The starting design is an antibody Fv modelled against a bacterial S-adenosylmethionine decarboxylase proenzyme. All structures here are computed, and the effects on binding, however plausible, remain predictions.

Target: MSHALSKHLLVDLYGCPADLLNDVTGLETVMIEAAQRAGATVINSMFHHFSPFGVSGVVVIQESHLTIHTWPEQGFAAVDLFTCGTQTKPRRALIHLKRALQSTRVEVRQFRRGQGDASPAKTGSSRNFGG

Starting design: VH: EVQLQQSGAELVKPGASVKLSCTASGFSVRKSFMHWVKQRPEQGLEWIGRIQPGRGKTKYDPKFQGKATITADTSSNTAYLQLSSLTSEDTAVYYCARMALKNYWGQGTTLTVSS VL: DIVLTQSQKFMSTSVGDRVSVTCKASQNIHIALAWYQQKPGQSPKALIYSADLRFSGVPDRFTGSGSGTDFTLTISNVQSEDLAEYFCQQSYSEVRTFGGGTKLEIK

A model of the two together, with the target as the first chain:
């Protein structure tokens, strides 16, 4: 592995029930739990409900952040898992989010950011995180 | 603190209609899906339907289509359940609830339909 | 409607025991199943969602399992305050349904 400063996962969650994706206080709880399952230390969070539907939020962790934006009527949530270092386990956050939001199809793209100059590294990878 | 405060017990005659209320505090009804559930002894819990108060859209279990009408008043943060053409089968405790990632229930309203 | 069947209407146990309450769905509901506890004279209280995730404040002795059509609520180290009726509920359909309930008695 080359030296990278951060790992960024773009997570697309499809098929989520609308009422789960519109629950601003519930989504805050679930996102904080996802960060904790990844081994991250939560510093702060901010979540906003757009009337009549939709939530946007951020969880600031000691090493980076997690973000979400939801489209309840489309059953879709877009999540960014941005982490620094190697201590965190972002797959555990992803597994938790998929189960809590009852997503039927998850697509994940992974990127490394802040690449070192010692050797070339591959840019981004994509995979289906099925259920 | 989150609370769902339901209206008091009702004693009504067969054939009448009744409107039960559920007022939320600690969250906005407009930003939520509000559900109604019927409970009779021996019959357990029966989901009646729910409303999206921000849109006024409802969904009912087919068994309650024509019997139940769910509405909401976002300015008073209150959801309502109206039951029409009451019979003894409508005698039950009725609950309102928010059933999402956060889950809250009202205390229940006892409806008795008796001649 | 999706029918949820709780085959045991009554169960009796002792403090410290381990009990399992089952729920069978009439079709595949994936993980869209919740468990509720209703103590005598009280409103239902949610315990589990997404088949195996606990709501905040629910003791670790309550665990959910299963997917598809067969689901189980397991209560380890049963306590006297666990005297209640337990219901499963599916949210796979927009029309939600409940199981018939299982009354747990503590000897």
């Amino acid at each position: 592995m080359s030296h990278a400063l951060s790992k960024h996962l773009l997570v697309d969650l499809y098929g989520c029930p609308a009422d789960l994706l519109n629950d601003v206080t519930g989504l805050e709880t679930v996102m904080i739990e996802a960060a904790q399952r990844a081994g991250a230390t939560v510093i702060n969070s901010m979540f906003h409900h757009f009337s009549p539907f939709g939530v946007s939020g951020v969880v600031v962790i000691q090493e980076s952040h997690l973000t979400i934006h939801t489209w309840p009527e489309q059953g879709f949530a877009a999540v960014d898992l941005f982490t620094c270092g190697t201590q965190t386990k972002p797959r555990r956050a992803l597994i938790h989010l998929k189960r809590a939001l009852q997503s039927t199809r998850v697509e994940v793209r992974q990127f490394r950011r802040g690449q070192g100059d010692a050797s070339p590294a591959k840019t981004g990878s994509s995979r289906n995180f099925g259920g | 603190e989150v609370q769902l405060q339901q209206s008091g017990a009702e004693l009504v005659k067969p054939g009448a209609s009744v409107k039960l209320s559920c007022t939320a505090s600690g969250f906005s009804v407009r930003k939520s899906f509000m559900h109604w559930v019927k409970q009779r002894p021996e019959q357990g819990l029966e989901w009646i339907g729910r409303i999206q108060p921000g849109r006024g859209k409802t969904k009912y279990d087919p068994k309650f289509q024509g019997k139940a009408t769910i509405t909401a008043d976002t300015s008073s943060n209150t959801a309502y359940l109206q039951l029409s053409s009451l019979t003894s089968e409508d005698t039950a405790v009725y609950y309102c609830a928010r059933m999402a990632l956060k889950n809250y229930w009202g205390q229940g309203t006892t409806l008795t339909v008796s001649s | 409607d999706i029918v949820l069947t709780q085959s045991q209407k009554f169960m009796s146990t002792s403090v410290g025991d381990r009990v399992s309450v089952t729920c069978k769905a009439s079709q595949n509901i994936h993980i869209a199943l919740a468990w509720y506890q209703q103590k005598p004279g009280q409103s239902p209280k949610a315990l589990i969602y997404s088949a195996d995730l606990r709501f905040s404040g629910v003791p670790d002795r309550f665990t959910g399992s299963g997917s598809g059509t067969d689901f189980t609520l397991t209560i380890s180290n049963v306590q006297s305050e666990d005297l209640a009726e337990y219901f499963c509920q599916q949210s796979y359909s927009e029309v939600r349904t409940f199981g018939g309930g299982t009354k747990l008695e503590i000897k």

Residues are numbered sequentially along each chain. Heavy-chain CDR-H3 lies against the target helix around Gly26, with Leu101 among nonpolar side chains and Arg98 paired with target Asp23. CDR-H1 and CDR-H2 meet the target from His49 to Phe53. Light-chain CDR-L2 covers the helix bearing target Arg99, while CDR-L3 reaches target Asp19. Each round alters the template, the best design so far.

## Round 1

Light-chain tyrosine 49 to valine, together with serine 50 to arginine, is computed to be strongly unfavorable, and the starting design remains the template. Framework Tyr49 normally rests on target Ala100, and Ser50 of CDR-L2 hydrogen-bonds to target Arg99 and Gln102. The variant cannot be placed reliably, so its contacts are unknown. Removing the ring or putting a positive charge beside target Arg99 could each be responsible.

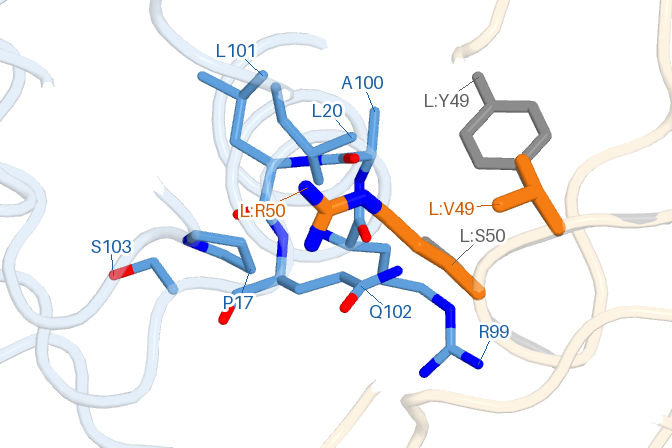
Light-chain tyrosine 49 to valine and serine 50 to arginine, overlaid on the earlier pose near target Arg99, Ala100 and Gln102, with old side chains gray, new ones orange and target residues blue. Each close-up shows one of several predicted models, with close polar atoms joined by dashes; only those that persist from model to model count as bonds in the text.

## Round 2

With light-chain serine 91 to arginine, predicted affinity is essentially unchanged, and the template stays. Either side chain at this CDR-L3 position only grazes target Gln102, so the added length and charge seem to find no partner. Heavy-chain Phe33 loses contact with target Phe53 at no evident cost.

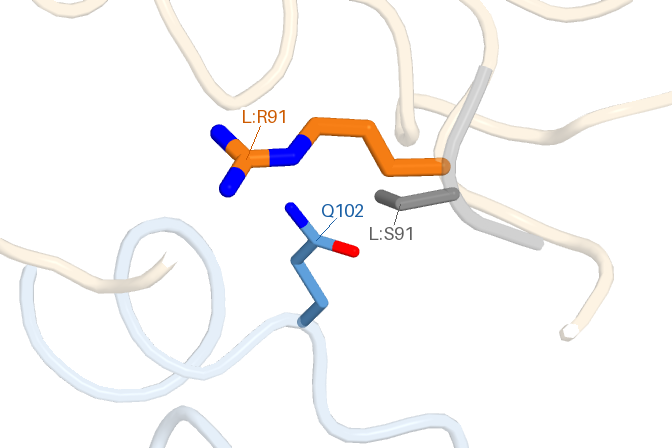
Light-chain serine 91 to arginine, with target Gln102.

## Round 3

Heavy-chain lysine 31 to glutamine is computed to be favorable and enters the template. This CDR-H1 residue keeps its backbone hydrogen bond to target Asn22 and its packing on target His49, and now also hydrogen-bonds to His49. An amide can both donate and accept hydrogen bonds, which probably suits the histidine better than lysine's positive charge. Elsewhere, heavy-chain Leu101 gains packing on target Asp23, while heavy-chain Phe33 leaves target Phe53.

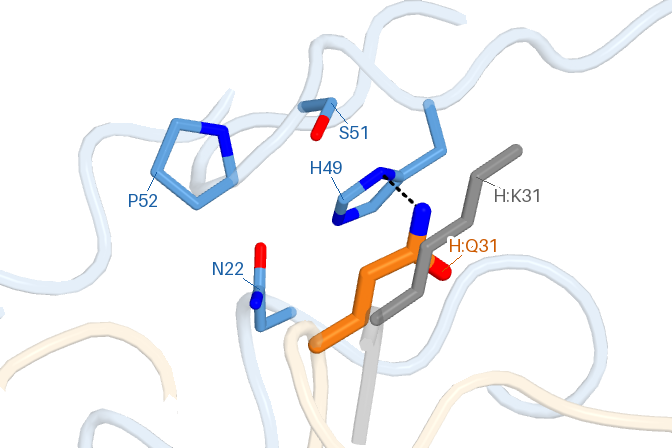
Heavy-chain lysine 31 to glutamine, with target Asn22, His49 and Ser51.

## Round 4

Predicted affinity is much lower after light-chain arginine 96 to glycine, which is discarded. The CDR-L3 arginine forms a salt bridge with target Asp19, whereas glycine makes no lasting contact. Heavy-chain Leu101 also loses touch with target Leu101. The charge pair thus appears important, although glycine may loosen the loop as well.

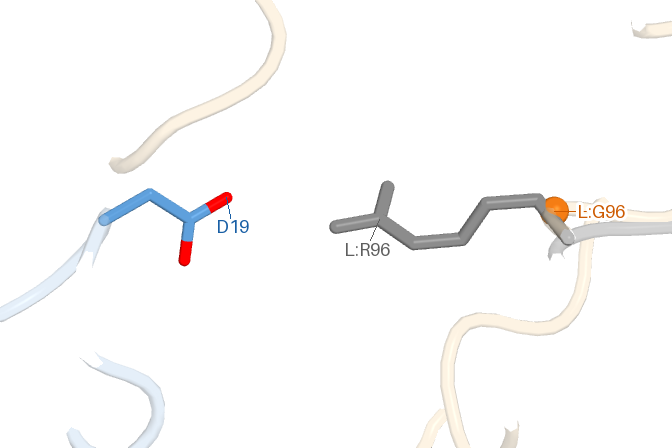
Light-chain arginine 96 to glycine, with target Asp19.

## Round 5

Heavy-chain alanine 100 to leucine and leucine 101 to valine are jointly computed to be unfavorable, and neither is kept. In CDR-H3, position 100 moves its packing from target Asp23 to Leu20. Valine at 101 still touches target Leu20, Gly26 and Val30 and adds Thr29, but gives up Asp23, Leu27 and Leu101.

The backbone hydrogen bonds from heavy-chain positions 101 and 102 to target Asp23 disappear, as do those linking heavy-chain Gln31 to target Asn22 and His49. New heavy-chain contacts with target Val24 and Pro52 apparently fail to compensate. The loop seems to sit less well, though the replacements cannot be judged separately.

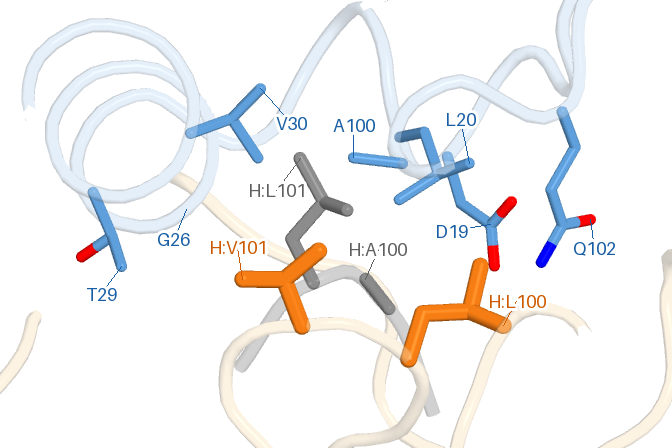
Heavy-chain alanine 100 to leucine and leucine 101 to valine, with target Leu20, Gly26, Thr29 and Val30.

## Round 6

Light-chain aspartate 52 to glycine is computed to be highly unfavorable, so the aspartate stays. Its salt bridge from CDR-L2 to target Arg99 is lost, with nothing in its place. Light-chain Ser50 loses its backbone hydrogen bond to the same arginine, and heavy-chain contacts with target Asn22 and Asp23 thin out. This suggests that the charge pair helps position both chains.

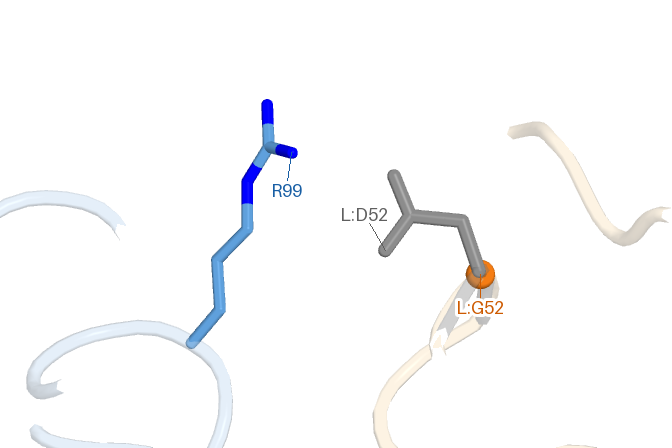
Light-chain aspartate 52 to glycine, with target Arg99.

## Round 7

Heavy-chain glutamine 52 to aspartate leaves predicted affinity about level and is not adopted. Both residues lie against target Phe53 from CDR-H2, a contact that seems to tolerate a shorter, charged side chain. The hydrogen bond between heavy-chain Gln31 and target His49 lapses without a clear penalty.

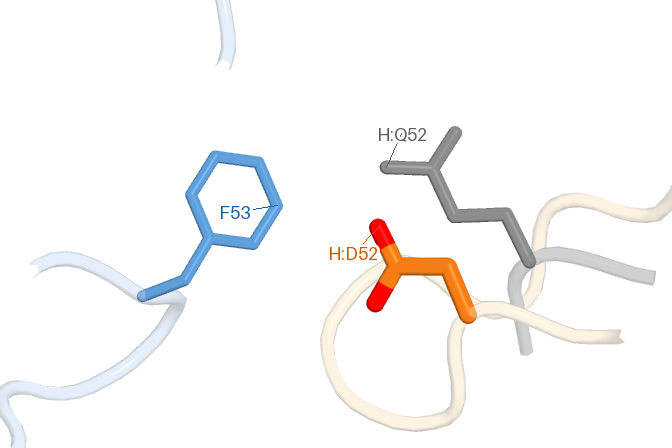
Heavy-chain glutamine 52 to aspartate, with target Phe53.

## Round 8

For heavy-chain glycine 54 to histidine, the computed effect is neutral, and the template is unchanged. Glycine has no steady target contact, while the histidine ring reaches from CDR-H2 to target Pro52 and Phe53. However, heavy-chain Arg55 stops packing on target Phe53, and heavy-chain Leu101 on target Asp23. The gains and losses may simply cancel.

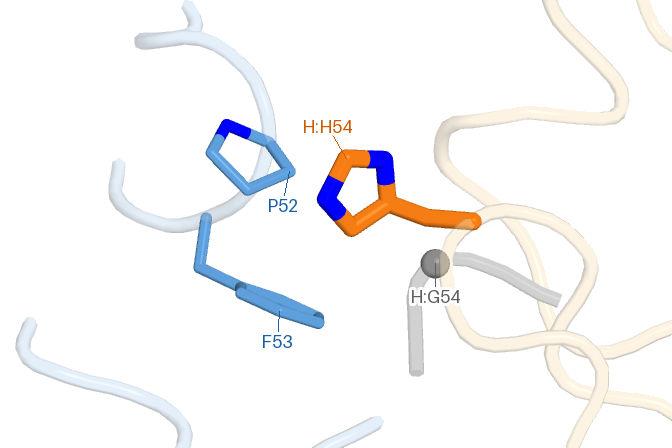
Heavy-chain glycine 54 to histidine, with target Pro52 and Phe53.

## Round 9

When heavy-chain glutamine 31 to aspartate is combined with methionine 99 to leucine, predicted affinity is higher, and both pass into the template. Asp31 retains the backbone bond to target Asn22 and the packing on His49. It trades the hydrogen bond to target His49 for one to Ser51, against which it also packs, and a carboxylate is a good acceptor for a serine hydroxyl. In CDR-H3, Leu99 only brushes target Asp19, as methionine does. The visible change is at position 31, but either replacement could supply the gain.

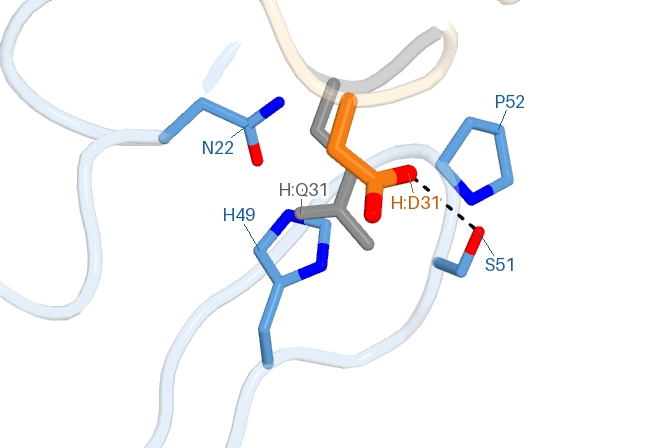
Heavy-chain glutamine 31 to aspartate, with target Asn22, His49 and Ser51.

## Round 10

Heavy-chain leucine 99 to histidine makes predicted affinity far lower and is dropped. Its own marginal contact with target Asp19 is unchanged, but its CDR-H3 neighbors suffer. Heavy-chain Leu101 loses packing on target Asp23 and Leu101, and heavy-chain Lys102 loses its hydrogen bond to target Thr29. Position 99 probably supports the loop's shape, a role better filled by methionine or leucine than by a polar ring.

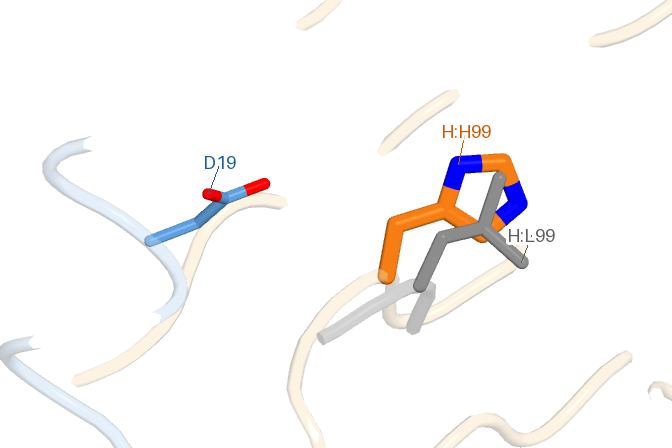
Heavy-chain leucine 99 to histidine, with target Asp19.

## Round 11

The pairing of heavy-chain leucine 99 to tyrosine with light-chain alanine 32 to serine is computed to be very unfavorable, and the template stands. Beforehand, Leu99 scarcely meets target Asp19, and Ala32 of CDR-L1 scarcely meets target Gln102. Afterwards, no dependable pose emerges. Trouble with another ring at position 99 would agree with round 10, but the serine may contribute.

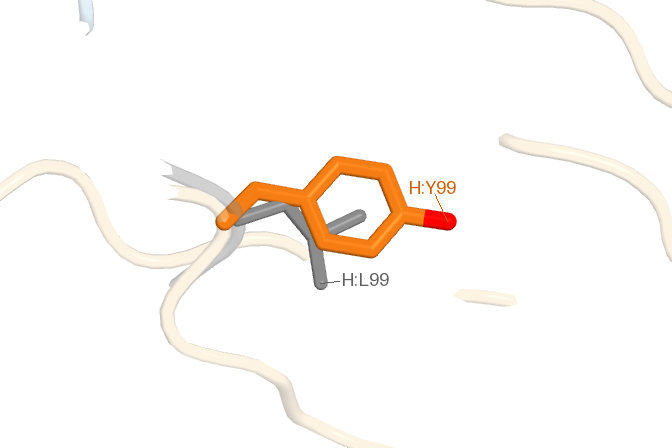
Heavy-chain leucine 99 to tyrosine, with no target residue near enough to draw.

## Round 12

Light-chain alanine 32 to arginine gives higher predicted affinity and is carried forward. Where alanine hardly reaches target Gln102, arginine packs against Pro17 and Gln102 and hydrogen-bonds to the backbone of Gly15 and Gln102. Its length and hydrogen-bond donors appear well matched to the carbonyls of these target loops. Light-chain Ser50 and Asp52 also gain packing on target Arg99, and heavy-chain Asp31 adds a hydrogen bond to target His49.

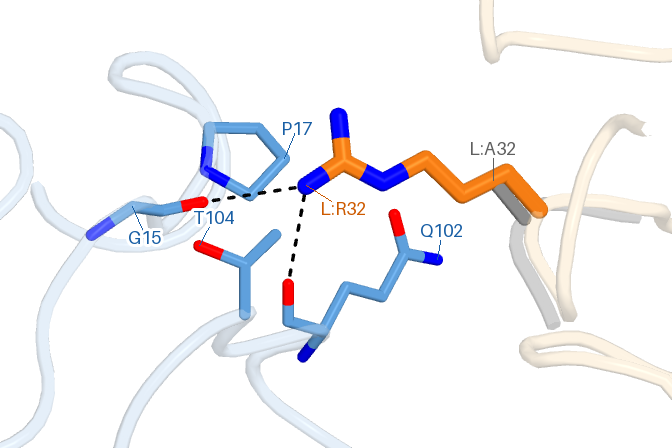
Light-chain alanine 32 to arginine, with target Gly15, Pro17, Gln102 and Thr104.

## Round 13

After light-chain arginine 32 to phenylalanine, predicted affinity is sharply lower, so arginine is retained. The ring cannot donate hydrogen bonds to the target backbone and holds no stable contact at all. The pose shifts, and light-chain Ser50 and Asp52 no longer pack on target Arg99. Bulk alone therefore seems not to explain the benefit of arginine.

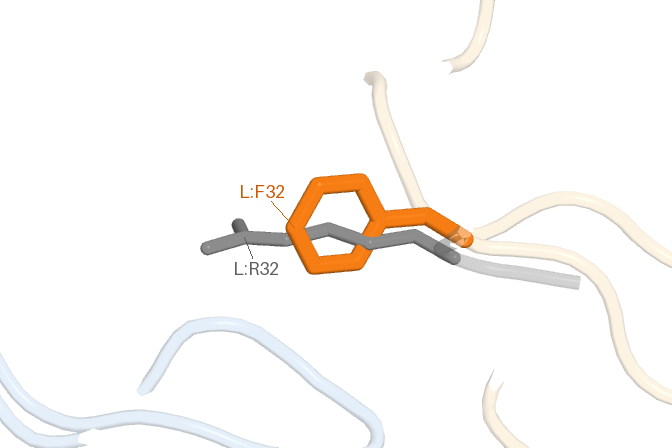
Light-chain arginine 32 to phenylalanine, with the old binder overlaid on the new pose and no target residue within drawing range.

## Round 14

Heavy-chain arginine 98 to lysine is computed to make little difference and is left out. Lysine preserves the salt bridge from CDR-H3 to target Asp23, and heavy-chain Lys102 gains packing on that aspartate. Either positive side chain appears to serve.

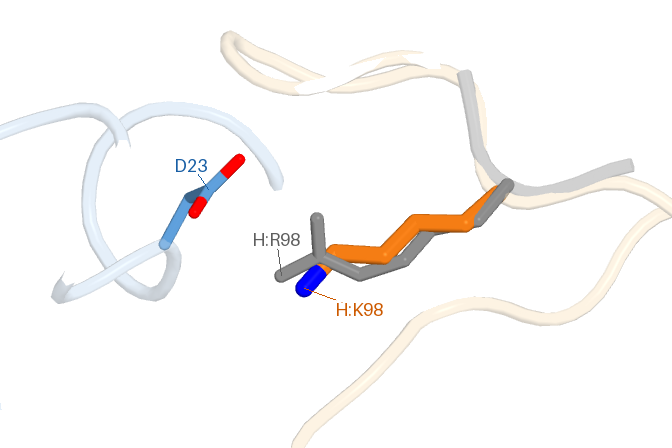
Heavy-chain arginine 98 to lysine, with target Asp23.

## Round 15

Predicted affinity holds roughly steady with heavy-chain arginine 55 to tyrosine, and the template is kept. The CDR-H2 tyrosine still packs on target Phe53 and Glu73 but cannot form arginine's salt bridge with Glu73. That bridge may contribute little, or the ring's packing may make up for it.

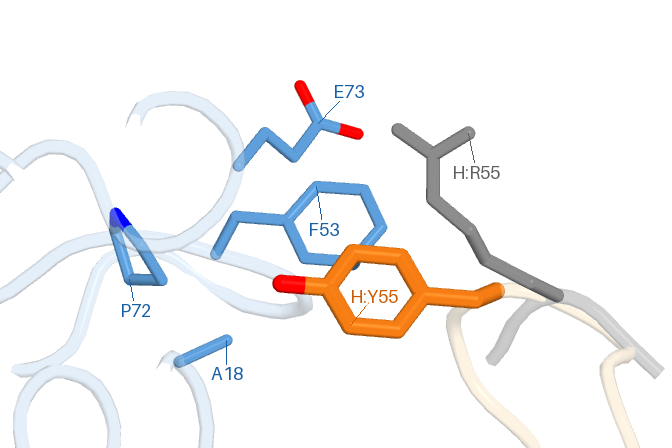
Heavy-chain arginine 55 to tyrosine, with target Ala18, Phe53, Pro72 and Glu73.

## The final design

The best design overall is the template from round 12, carrying heavy-chain lysine 31 to aspartate, heavy-chain methionine 99 to leucine and light-chain alanine 32 to arginine. Its predicted affinity is much higher than at the start, and its interface is modelled with confidence.

Final design: VH: EVQLQQSGAELVKPGASVKLSCTASGFSVRDSFMHWVKQRPEQGLEWIGRIQPGRGKTKYDPKFQGKATITADTSSNTAYLQLSSLTSEDTAVYYCARLALKNYWGQGTTLTVSS VL: DIVLTQSQKFMSTSVGDRVSVTCKASQNIHIRLAWYQQKPGQSPKALIYSADLRFSGVPDRFTGSGSGTDFTLTISNVQSEDLAEYFCQQSYSEVRTFGGGTKLEIK

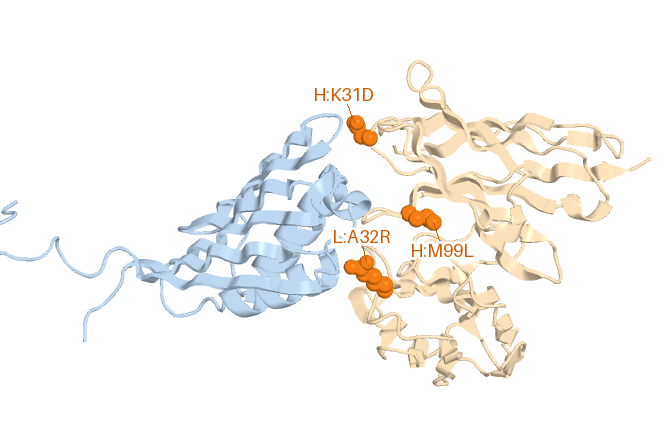
The whole final complex, with the target pale blue, the binder pale orange and side chains that differ from the start as orange spheres.

## What the target wants

The predictions favor complementary charges at light-chain Arg96, facing target Asp19, and light-chain Asp52, facing target Arg99. Target Asp23 is served equally by arginine or lysine at heavy-chain 98. They also favor polar side chains that reach specific partners: arginine at light-chain 32 for the backbone of target Gly15 and Gln102, and a hydrogen-bond acceptor at heavy-chain 31 for target His49 and Ser51.

In CDR-H3, the preferred arrangement has heavy-chain Leu101 on the target's nonpolar patch around Leu20, Leu27 and Val30, with small Ala100 beside it and aliphatic Leu99 probably supporting the loop. Light-chain Tyr49 and Ser50 are best kept, although they are tested only as a pair. Heavy-chain 52, 54 and 55 and light-chain 91 tolerate the replacements tried, without predicted gain.

The computed results argue against glycine at light-chain 52 or 96, phenylalanine at light-chain 32, and histidine or possibly other rings at heavy-chain 99. They also disfavor enlarging heavy-chain 100 while shortening 101.